A lone tryptophan sat on the helical face covered by this antibody Fv, with leucine, phenylalanine and alanine to one side and charged residues to the other. The target was a hemerythrin-like domain-containing protein from Rhizobiaceae, possibly a single domain of it.

Target sequence: MDHLALIEEHLAAAERHVADGERHVAHQREIVAKLEGNGSDTATARQLLSTFEEALAWHIADRDRLIREKLDAIR

Starting Fv: VH: EVQLVESGGGLVQPGGSLRLSCAASGFNVLFHRMHWVRQAPGKGLEWVAAIFPFFGWIYYADSVKGRFTISADTSKNTAYLQMNSLRAEDTAVYYCSRGSFYRGFDVWGQGTLVTVSS VL: DIQMTQSPSSLSASVGDRVTITCRASQDNSLPVAWYQQKPGKAPKLLIYSDDKLESGVPSRFSGSRSGTDFTLTISSLQPEDFATYYCQQSSPRGTTFGQGTKVEIK

The predicted pose of the binder on its target:
Amino acid sequence: MDHLALIEEHLAAAERHVADGERHVAHQREIVAKLEGNGSDTATARQLLSTFEEALAWHIADRDRLIREKLDAIR
Amino acid sequence: EVQLVESGGGLVQPGGSLRLSCAASGFNVLFHRMHWVRQAPGKGLEWVAAIFPFFGWIYYADSVKGRFTISADTSKNTAYLQMNSLRAEDTAVYYCSRGSFYRGFDVWGQGTLVTVSS
Amino acid sequence: DIQMTQSPSSLSASVGDRVTITCRASQDNSLPVAWYQQKPGKAPKLLIYSDDKLESGVPSRFSGSRSGTDFTLTISSLQPEDFATYYCQQSSPRGTTFGQGTKVEIK
Repeated sequence: MDHLALIEEHLAAAERHVADGERHVAHQREIVAKLEGNGSDTATARQLLSTFEEALAWHIADRDRLIREKLDAIR
Repeated sequence: EVQLVESGGGLVQPGGSLRLSCAASGFNVLFHRMHWVRQAPGKGLEWVAAIFPFFGWIYYADSVKGRFTISADTSKNTAYLQMNSLRAEDTAVYYCSRGSFYRGFDVWGQGTLVTVSS
Repeated sequence: DIQMTQSPSSLSASVGDRVTITCRASQDNSLPVAWYQQKPGKAPKLLIYSDDKLESGVPSRFSGSRSGTDFTLTISSLQPEDFATYYCQQSSPRGTTFGQGTKVEIK
């Protein structure tokens, strides 16, 4: 597999992981909001939200770096 | 208290197989990225594999891709490393670790020794 | 992919010395760097995460910094318990790269 093809394979995976992460963060934010609205304890739900936000940030940084690598490779 | 305990290391001939276990306590493996890191005698640290069970994300170092399989059984709160087609250069202490993007690898087990020798 | 070149490979120092260890990443990126201490026969111990954040329970004589692709671990006044090997680390979701290590020995 050539260099550009490998970058594109990694980028596709990173984009899928960003999309997965975005869906789970959005859903977990809704869970936290429901718990706040009914006066329930939010500590566990907020900890999970923080975990998902961290994972998403990692994959966003990876996607952005791979976009740069792709642009450099086709120059 | 957060702990990781590795087991399953031992002596094996080249071409053989071993399965390592990493039993976690004090946190839920489902929601954390788990790693295997190895260290050959007298050498530095080498990352091997990672899994984030909730998302199903799995990654391998090129040196082990196709030979090693990382997995997790979240009902047992345990990560595994299935090592097949072992080679002499796989001889190392194998650590499992919990790692996050911003916090680094903050929890480590004490390691389990794998020796691949005729 | 990411390569981390750590220097020096070893150094000798006396108690009380200021010690500086450097890692250079092969790529200029926004990915965080962590630093670890390892003593013989023990697992690595996290010292610094996110370039410059001190892990809980780690003495304040340890500090980290970033300048572009250069990352530095500093021990402001070396103590007897600091003689160990130190590793830098940079991570991406596809994998993690450790530096080759710096052994800090007593002079």

All structures and binding effects described here were predicted by computation, and none was measured. Heavy-chain residues carry the prefix H:, light-chain residues carry L:, and target residues have no prefix. Numbering runs sequentially along each chain and follows no antibody scheme. Each variant was made from, and compared with, the best design so far, called the parent.

In the starting model, that tryptophan, Trp58, was surrounded by H:Arg33, H:Phe101, L:Ser91 and L:Pro93. H:Phe31 covered Leu48 and Phe52, while H:Phe54 and H:Phe55 lay against His24 and Phe52. H:Trp57 and H:Tyr59 hydrogen-bonded to His17, and L:Arg94 formed a salt bridge with Asp62.

## Variant 1

The combination of H:p.Phe54Val, H:p.Phe101Arg and L:p.Ser92Lys scored below the parent. H:Phe54 in CDR-H2 had rested on His24 and Phe52, H:Phe101 in CDR-H3 on Glu54 and Trp58, and L:Ser92 in CDR-L3 had grazed Trp58 and Arg65. The variant could not be placed reliably, so its contacts were unknown. Losing two rings and bringing a lysine near Arg65 were both plausible costs, but their effects could not be separated.

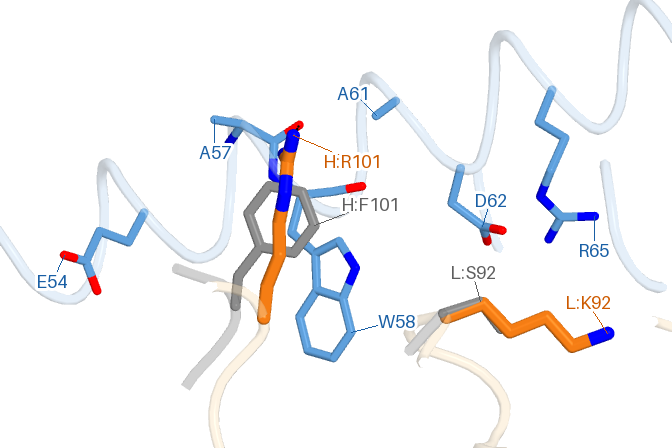
H:p.Phe101Arg and L:p.Ser92Lys near Glu54, Trp58, Asp62 and Arg65, with old side chains in gray, new ones in orange and target residues in blue. Here and below, any dashes link polar atoms that lie close in one sampled model; the description keeps to bonds found in a majority of the models.

## Variant 2

H:p.Phe52Trp scored below the parent. The phenylalanine in CDR-H2 had only brushed Thr51 and Ala55, whereas the larger indole packed against Ala55. Closer contact would ordinarily be expected to help, so the contacts did not explain the drop. The parent was kept.

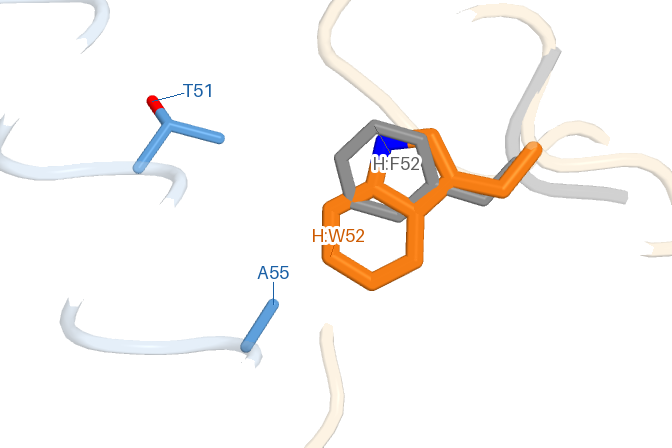
H:p.Phe52Trp beside Thr51 and Ala55.

## Variant 3

With L:p.Pro93Tyr, the design scored far below the parent. This CDR-L3 proline had nestled against Trp58, His59 and Asp62, and the tyrosine version had no dependable binding orientation. Proline is compact and restrains the backbone, so a bulky phenol may have crowded the helix, loosened the loop, or both.

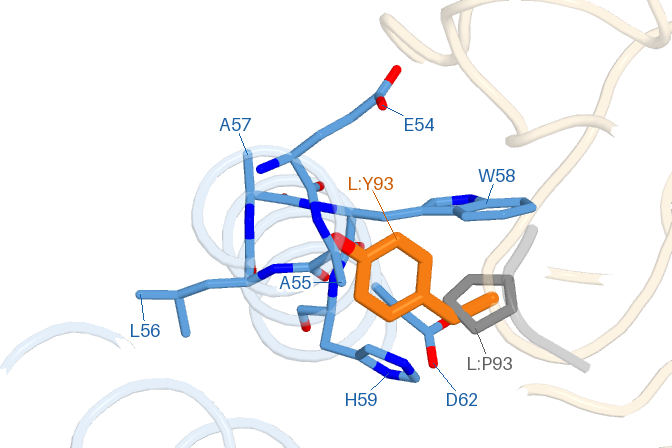
L:p.Pro93Tyr near Trp58, His59 and Asp62, with the variant laid onto the parent's pose.

## Variant 4

Three CDR-H2 changes, H:p.Phe52Leu, H:p.Phe54Val and H:p.Phe55Trp, together scored below the parent. H:Phe52 had made only glancing contact with Thr51 and Ala55, while the other two rings had covered His24 and Phe52. The modelled complex was too uncertain to yield new contacts. All three positions stayed hydrophobic, which suggested that shape mattered in this loop as well, though no single change could be blamed.

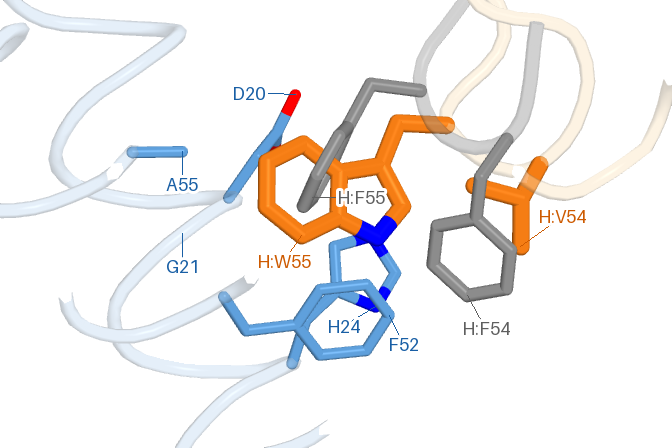
H:p.Phe55Trp and H:p.Phe54Val near His24, Phe52 and Ala55.

## Variant 5

H:p.Ser100Glu, H:p.Phe101Tyr and L:p.Ser92Thr left the design scoring about level with the parent. H:Ser100 in CDR-H3 had skimmed Glu54, and the glutamate, which shared that residue's charge, found no lasting contact. H:Tyr101 stayed on Trp58 but no longer packed on Glu54. L:Thr92 touched Arg65 as lightly as the serine had and lost the faint contact with Trp58. Keeping a ring on Trp58 may have been why the set was tolerated. None of the changes was carried forward.

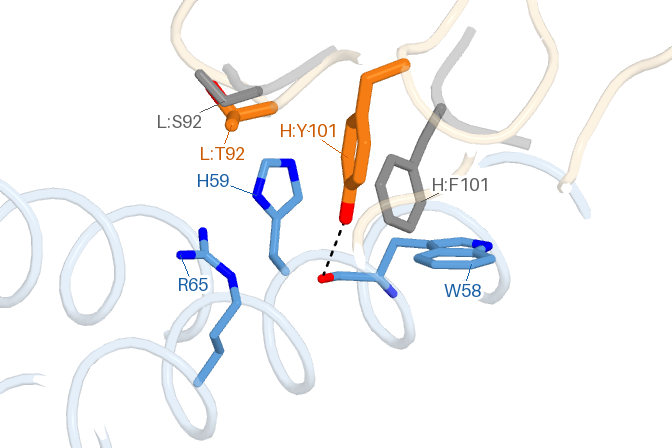
H:p.Phe101Tyr and L:p.Ser92Thr near Trp58, His59 and Arg65, with the old binder laid onto the new pose.

## Variant 6

The single change H:p.Phe55Ile scored far below the parent. The CDR-H2 ring had packed against His24 and Phe52, and with isoleucine the Fv found no convincing placement. A short, branched side chain probably could not replace the reach and flat face of phenylalanine against those two target rings.

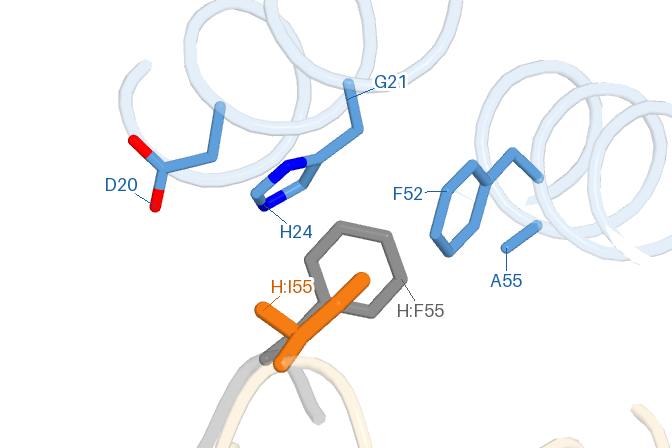
H:p.Phe55Ile near His24, Phe52 and Ala55.

## Variant 7

L:p.Ser92Val scored above the parent. Where the CDR-L3 serine had only grazed Trp58 and Arg65, valine packed on Arg65. L:Gln27 also gained a hydrogen bond to Glu69 and the L:Ser91 backbone gained one to Trp58, although L:Arg94 lost its salt bridge with Asp62.

An arginine has a nonpolar stretch beneath its charged tip, which a small hydrophobic residue can cover. That reading fitted the light contact of the similarly shaped but more polar threonine in variant 5, although threonine and lysine had been tried only alongside other changes. This variant became the parent.

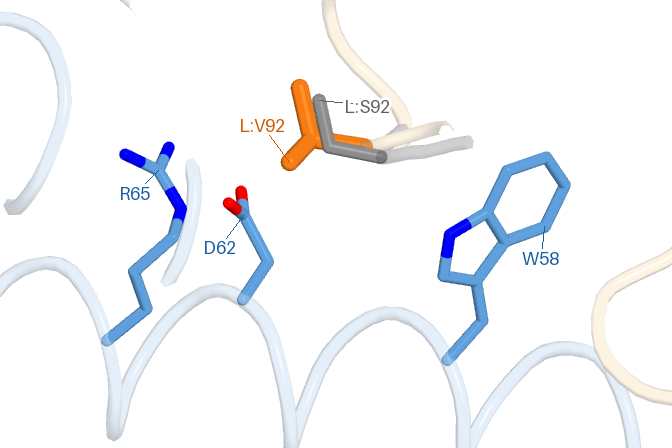
L:p.Ser92Val with Trp58, Asp62 and Arg65.

## Variant 8

L:p.Ser30Asp scored about the same as the parent. The CDR-L1 serine had just reached Ala61, and the aspartate made no persistent contact. L:Arg94 was no longer close to the like-charged Arg65, but that brought no evident benefit. The position appeared peripheral, offering the carboxylate no partner, and serine was retained.

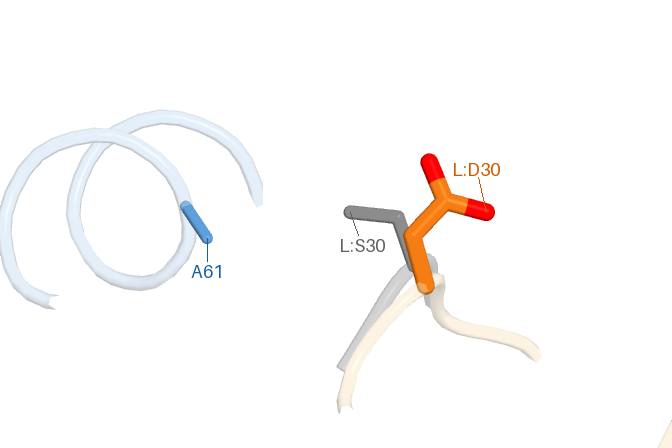
L:p.Ser30Asp beside Ala61.

## Variant 9

The design carrying L:p.Leu31His scored on a par with the parent. Leucine in CDR-L1 had lightly touched Ala61 and Arg65, whereas the histidine ring packed on Ala61 and Asp62. Meanwhile H:Phe101 lost its backbone hydrogen bond to Glu54 and its packing on Ala57. The gain on one chain may have been offset by the loss on the other, and the change was dropped.

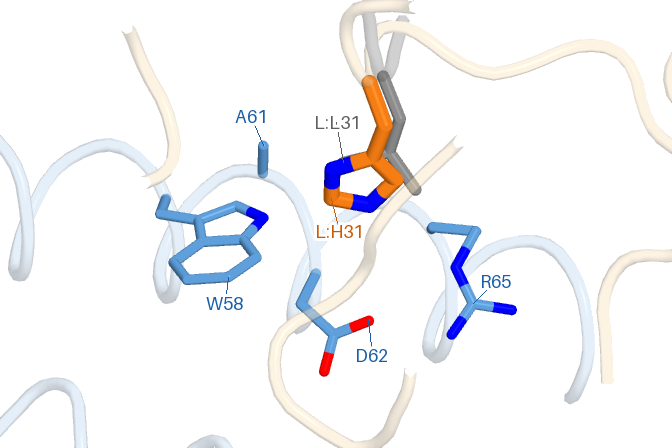
L:p.Leu31His among Trp58, Ala61, Asp62 and Arg65.

## Variant 10

Together, H:p.Phe31Leu, H:p.Phe54Leu and H:p.Tyr59Arg scored far below the parent. H:Phe31 in CDR-H1 had covered Leu48 and Phe52, H:Phe54 had covered His24 and Phe52, and H:Tyr59 in CDR-H2 had both packed on and hydrogen-bonded to His17. No trustworthy arrangement emerged for the variant. Removing three aromatic contacts at once probably disturbed too much of the heavy chain's footprint, but each one's share was unresolved.

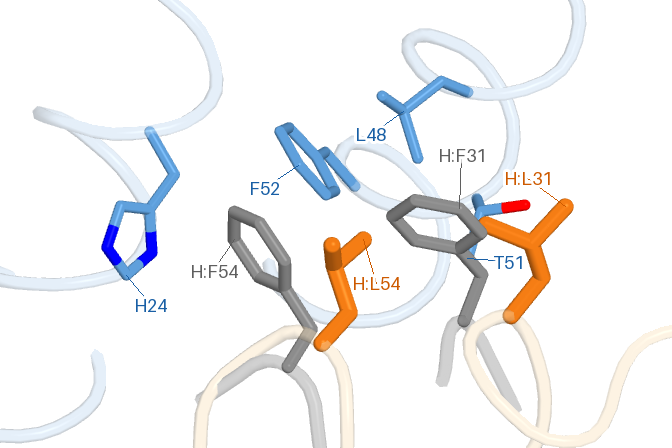
H:p.Phe54Leu and H:p.Phe31Leu near His24, Leu48, Thr51 and Phe52.

## Variant 11

H:p.Phe54Met scored below the parent. The methionine kept the ring's contact with Phe52, gave up His24 and reached Leu48 and Thr51, while H:Phe55 gained packing on Ala55. The contacts alone did not account for the decline. One possibility was the cost of ordering a long, flexible side chain. The parent stood.

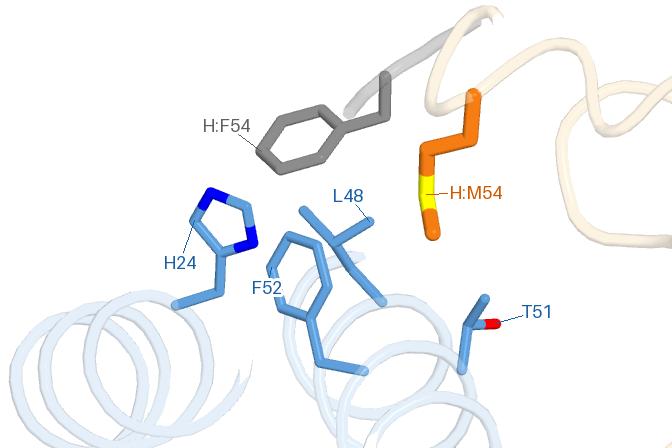
H:p.Phe54Met with His24, Leu48, Thr51 and Phe52.

## Variant 12

The charge reversal L:p.Asp28Lys scored roughly level with the parent. This CDR-L1 aspartate had shared a backbone hydrogen bond with Arg68. The lysine held no stable contact, and L:Val92 stopped packing on Arg65. A positive charge is an unlikely partner for arginine, yet these losses had little predicted effect, which the contacts left unexplained. Aspartate stayed.

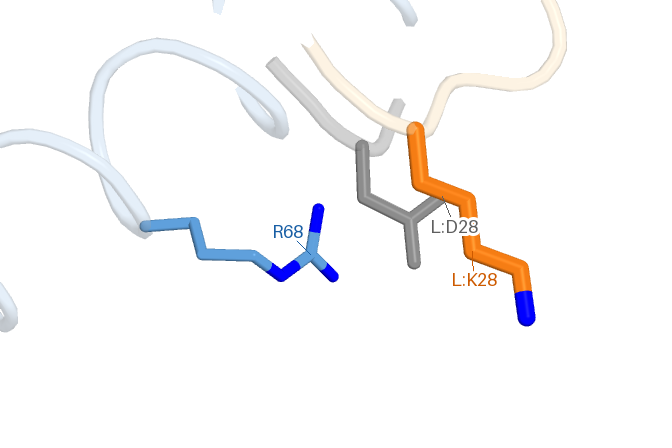
L:p.Asp28Lys beside Arg68.

## Variant 13

The combination of H:p.Phe52Trp, H:p.Pro53His and H:p.Tyr102Glu scored above the parent. In place of phenylalanine's faint contacts with Thr51 and Ala55, H:Trp52 packed on Thr51, Glu54, Ala55 and Trp58. Neither proline nor histidine at H:53 engaged the target steadily. In CDR-H3, H:Glu102 gave up the tyrosine's packing on Glu54 and Ala57 and its backbone hydrogen bond to Glu54.

The surrounding contacts shifted too. H:Phe31 gained Gln47, H:Phe54 gained Leu48 and H:Phe55 gained Thr51. The latter two left His24, and H:Tyr59 lost its hydrogen bond to His17.

The same tryptophan alone had scored below its parent in variant 2, so its value seemed to depend on context. Replacing the neighbouring proline may have let CDR-H2 settle differently, or removing the tyrosine may have freed room near Glu54. L:Val92 was also present by then. No variant separated these possibilities, and all three changes passed into the new parent.

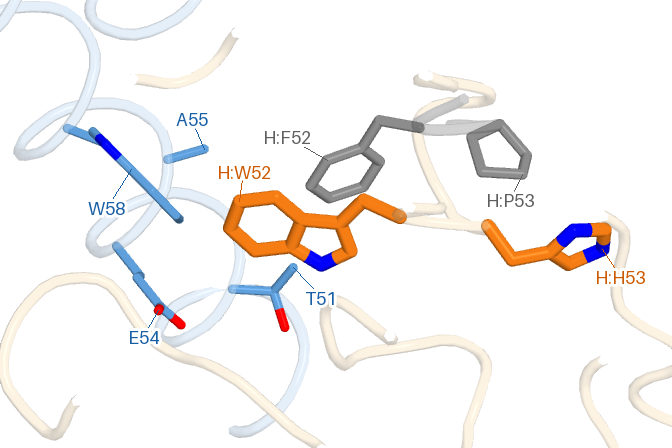
H:p.Phe52Trp and H:p.Pro53His near Thr51, Glu54, Ala55 and Trp58.

## Variant 14

On its own, H:p.Phe101Tyr scored about even with the parent. Both rings packed on Ala57, Trp58 and Ala61, and both residues kept the backbone hydrogen bond to Glu54. Tyrosine added packing on Glu54, while L:Asp1 lost a salt bridge with Arg65. As in variant 5, the ring seemed to do the work and the hydroxyl added little. Phenylalanine was kept.

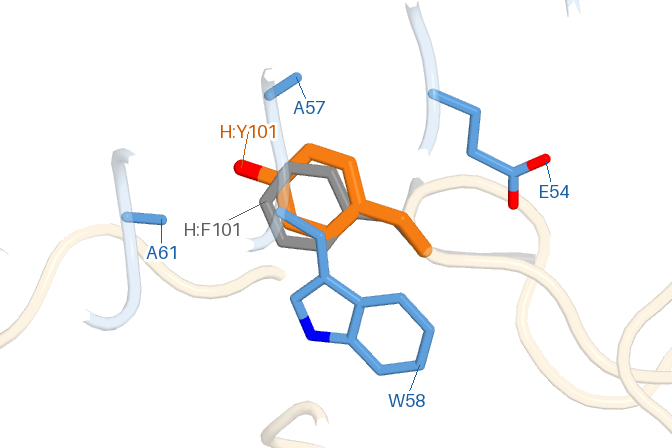
H:p.Phe101Tyr against Glu54, Ala57, Trp58 and Ala61.

## Variant 15

H:p.Phe54Ile scored above the parent and was carried forward. The phenylalanine had by then been packing on Leu48 and Phe52. Isoleucine kept only Leu48, and H:Phe31 gained a backbone hydrogen bond to Thr51. A compact side chain may have suited Leu48 and let CDR-H1 sit closer.

This did not show a general preference for aliphatic residues. Methionine alone, and valine and leucine in combinations, had all appeared in lower-scoring variants. Those were built on earlier parents, where the ring still contacted His24, so either isoleucine's shape or the altered loop could explain the difference.

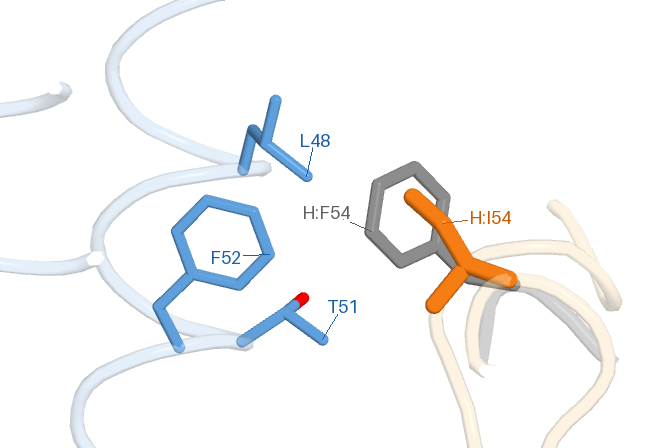
H:p.Phe54Ile beside Leu48, Thr51 and Phe52.

## The resulting design

Variant 15 was the best overall. It scored far above the starting Fv, and its interface was predicted with confidence. It carried L:p.Ser92Val, H:p.Phe52Trp, H:p.Pro53His, H:p.Tyr102Glu and H:p.Phe54Ile.

Final Fv: VH: EVQLVESGGGLVQPGGSLRLSCAASGFNVLFHRMHWVRQAPGKGLEWVAAIWHIFGWIYYADSVKGRFTISADTSKNTAYLQMNSLRAEDTAVYYCSRGSFERGFDVWGQGTLVTVSS VL: DIQMTQSPSSLSASVGDRVTITCRASQDNSLPVAWYQQKPGKAPKLLIYSDDKLESGVPSRFSGSRSGTDFTLTISSLQPEDFATYYCQQSVPRGTTFGQGTKVEIK

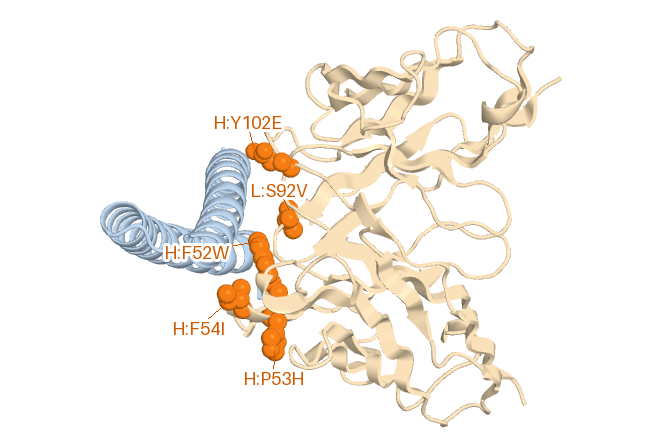
The whole final complex, with the target in pale blue, the binder in pale orange and side chains that differ from the start as orange spheres.

## What the predictions favored

The predictions favored enclosing Trp58, which was contacted by H:Arg33, H:Trp52, H:Phe101, L:Ser91 and L:Pro93 in the final model. They supported a compact proline at L:93 and an aromatic ring at H:101, with phenylalanine and tyrosine about equal.

The stretch from Gln47 to Ala55 suited well-shaped hydrophobic side chains. H:Phe31 covered Gln47 and Leu48, H:Ile54 met Leu48, and H:Phe55 covered Thr51, Phe52 and Ala55. H:Trp57, never varied, bridged His17, Ala55 and His59. Tryptophan at H:52 was favored only alongside H:His53 and H:Glu102, and isoleucine at H:54 was tested only in that setting.

At the charged end, the models favored a small nonpolar residue at L:92 against Arg65, which L:Ile2, L:Gln27 and L:Asn29 also contacted. L:Asp28 paired with Arg68 and L:Arg94 again paired with Asp62, although variants 12 and 7 suggested that neither contact was essential. The changes tried at L:28, L:30 and L:31 made little predicted difference.

The predictions argued most strongly against tyrosine at L:93, isoleucine at H:55 and removing several aromatic contacts together, and also against methionine at H:54 in the original loop. Throughout, they favored side chains that fitted their neighbours, and added contacts alone were a poor guide to a better design.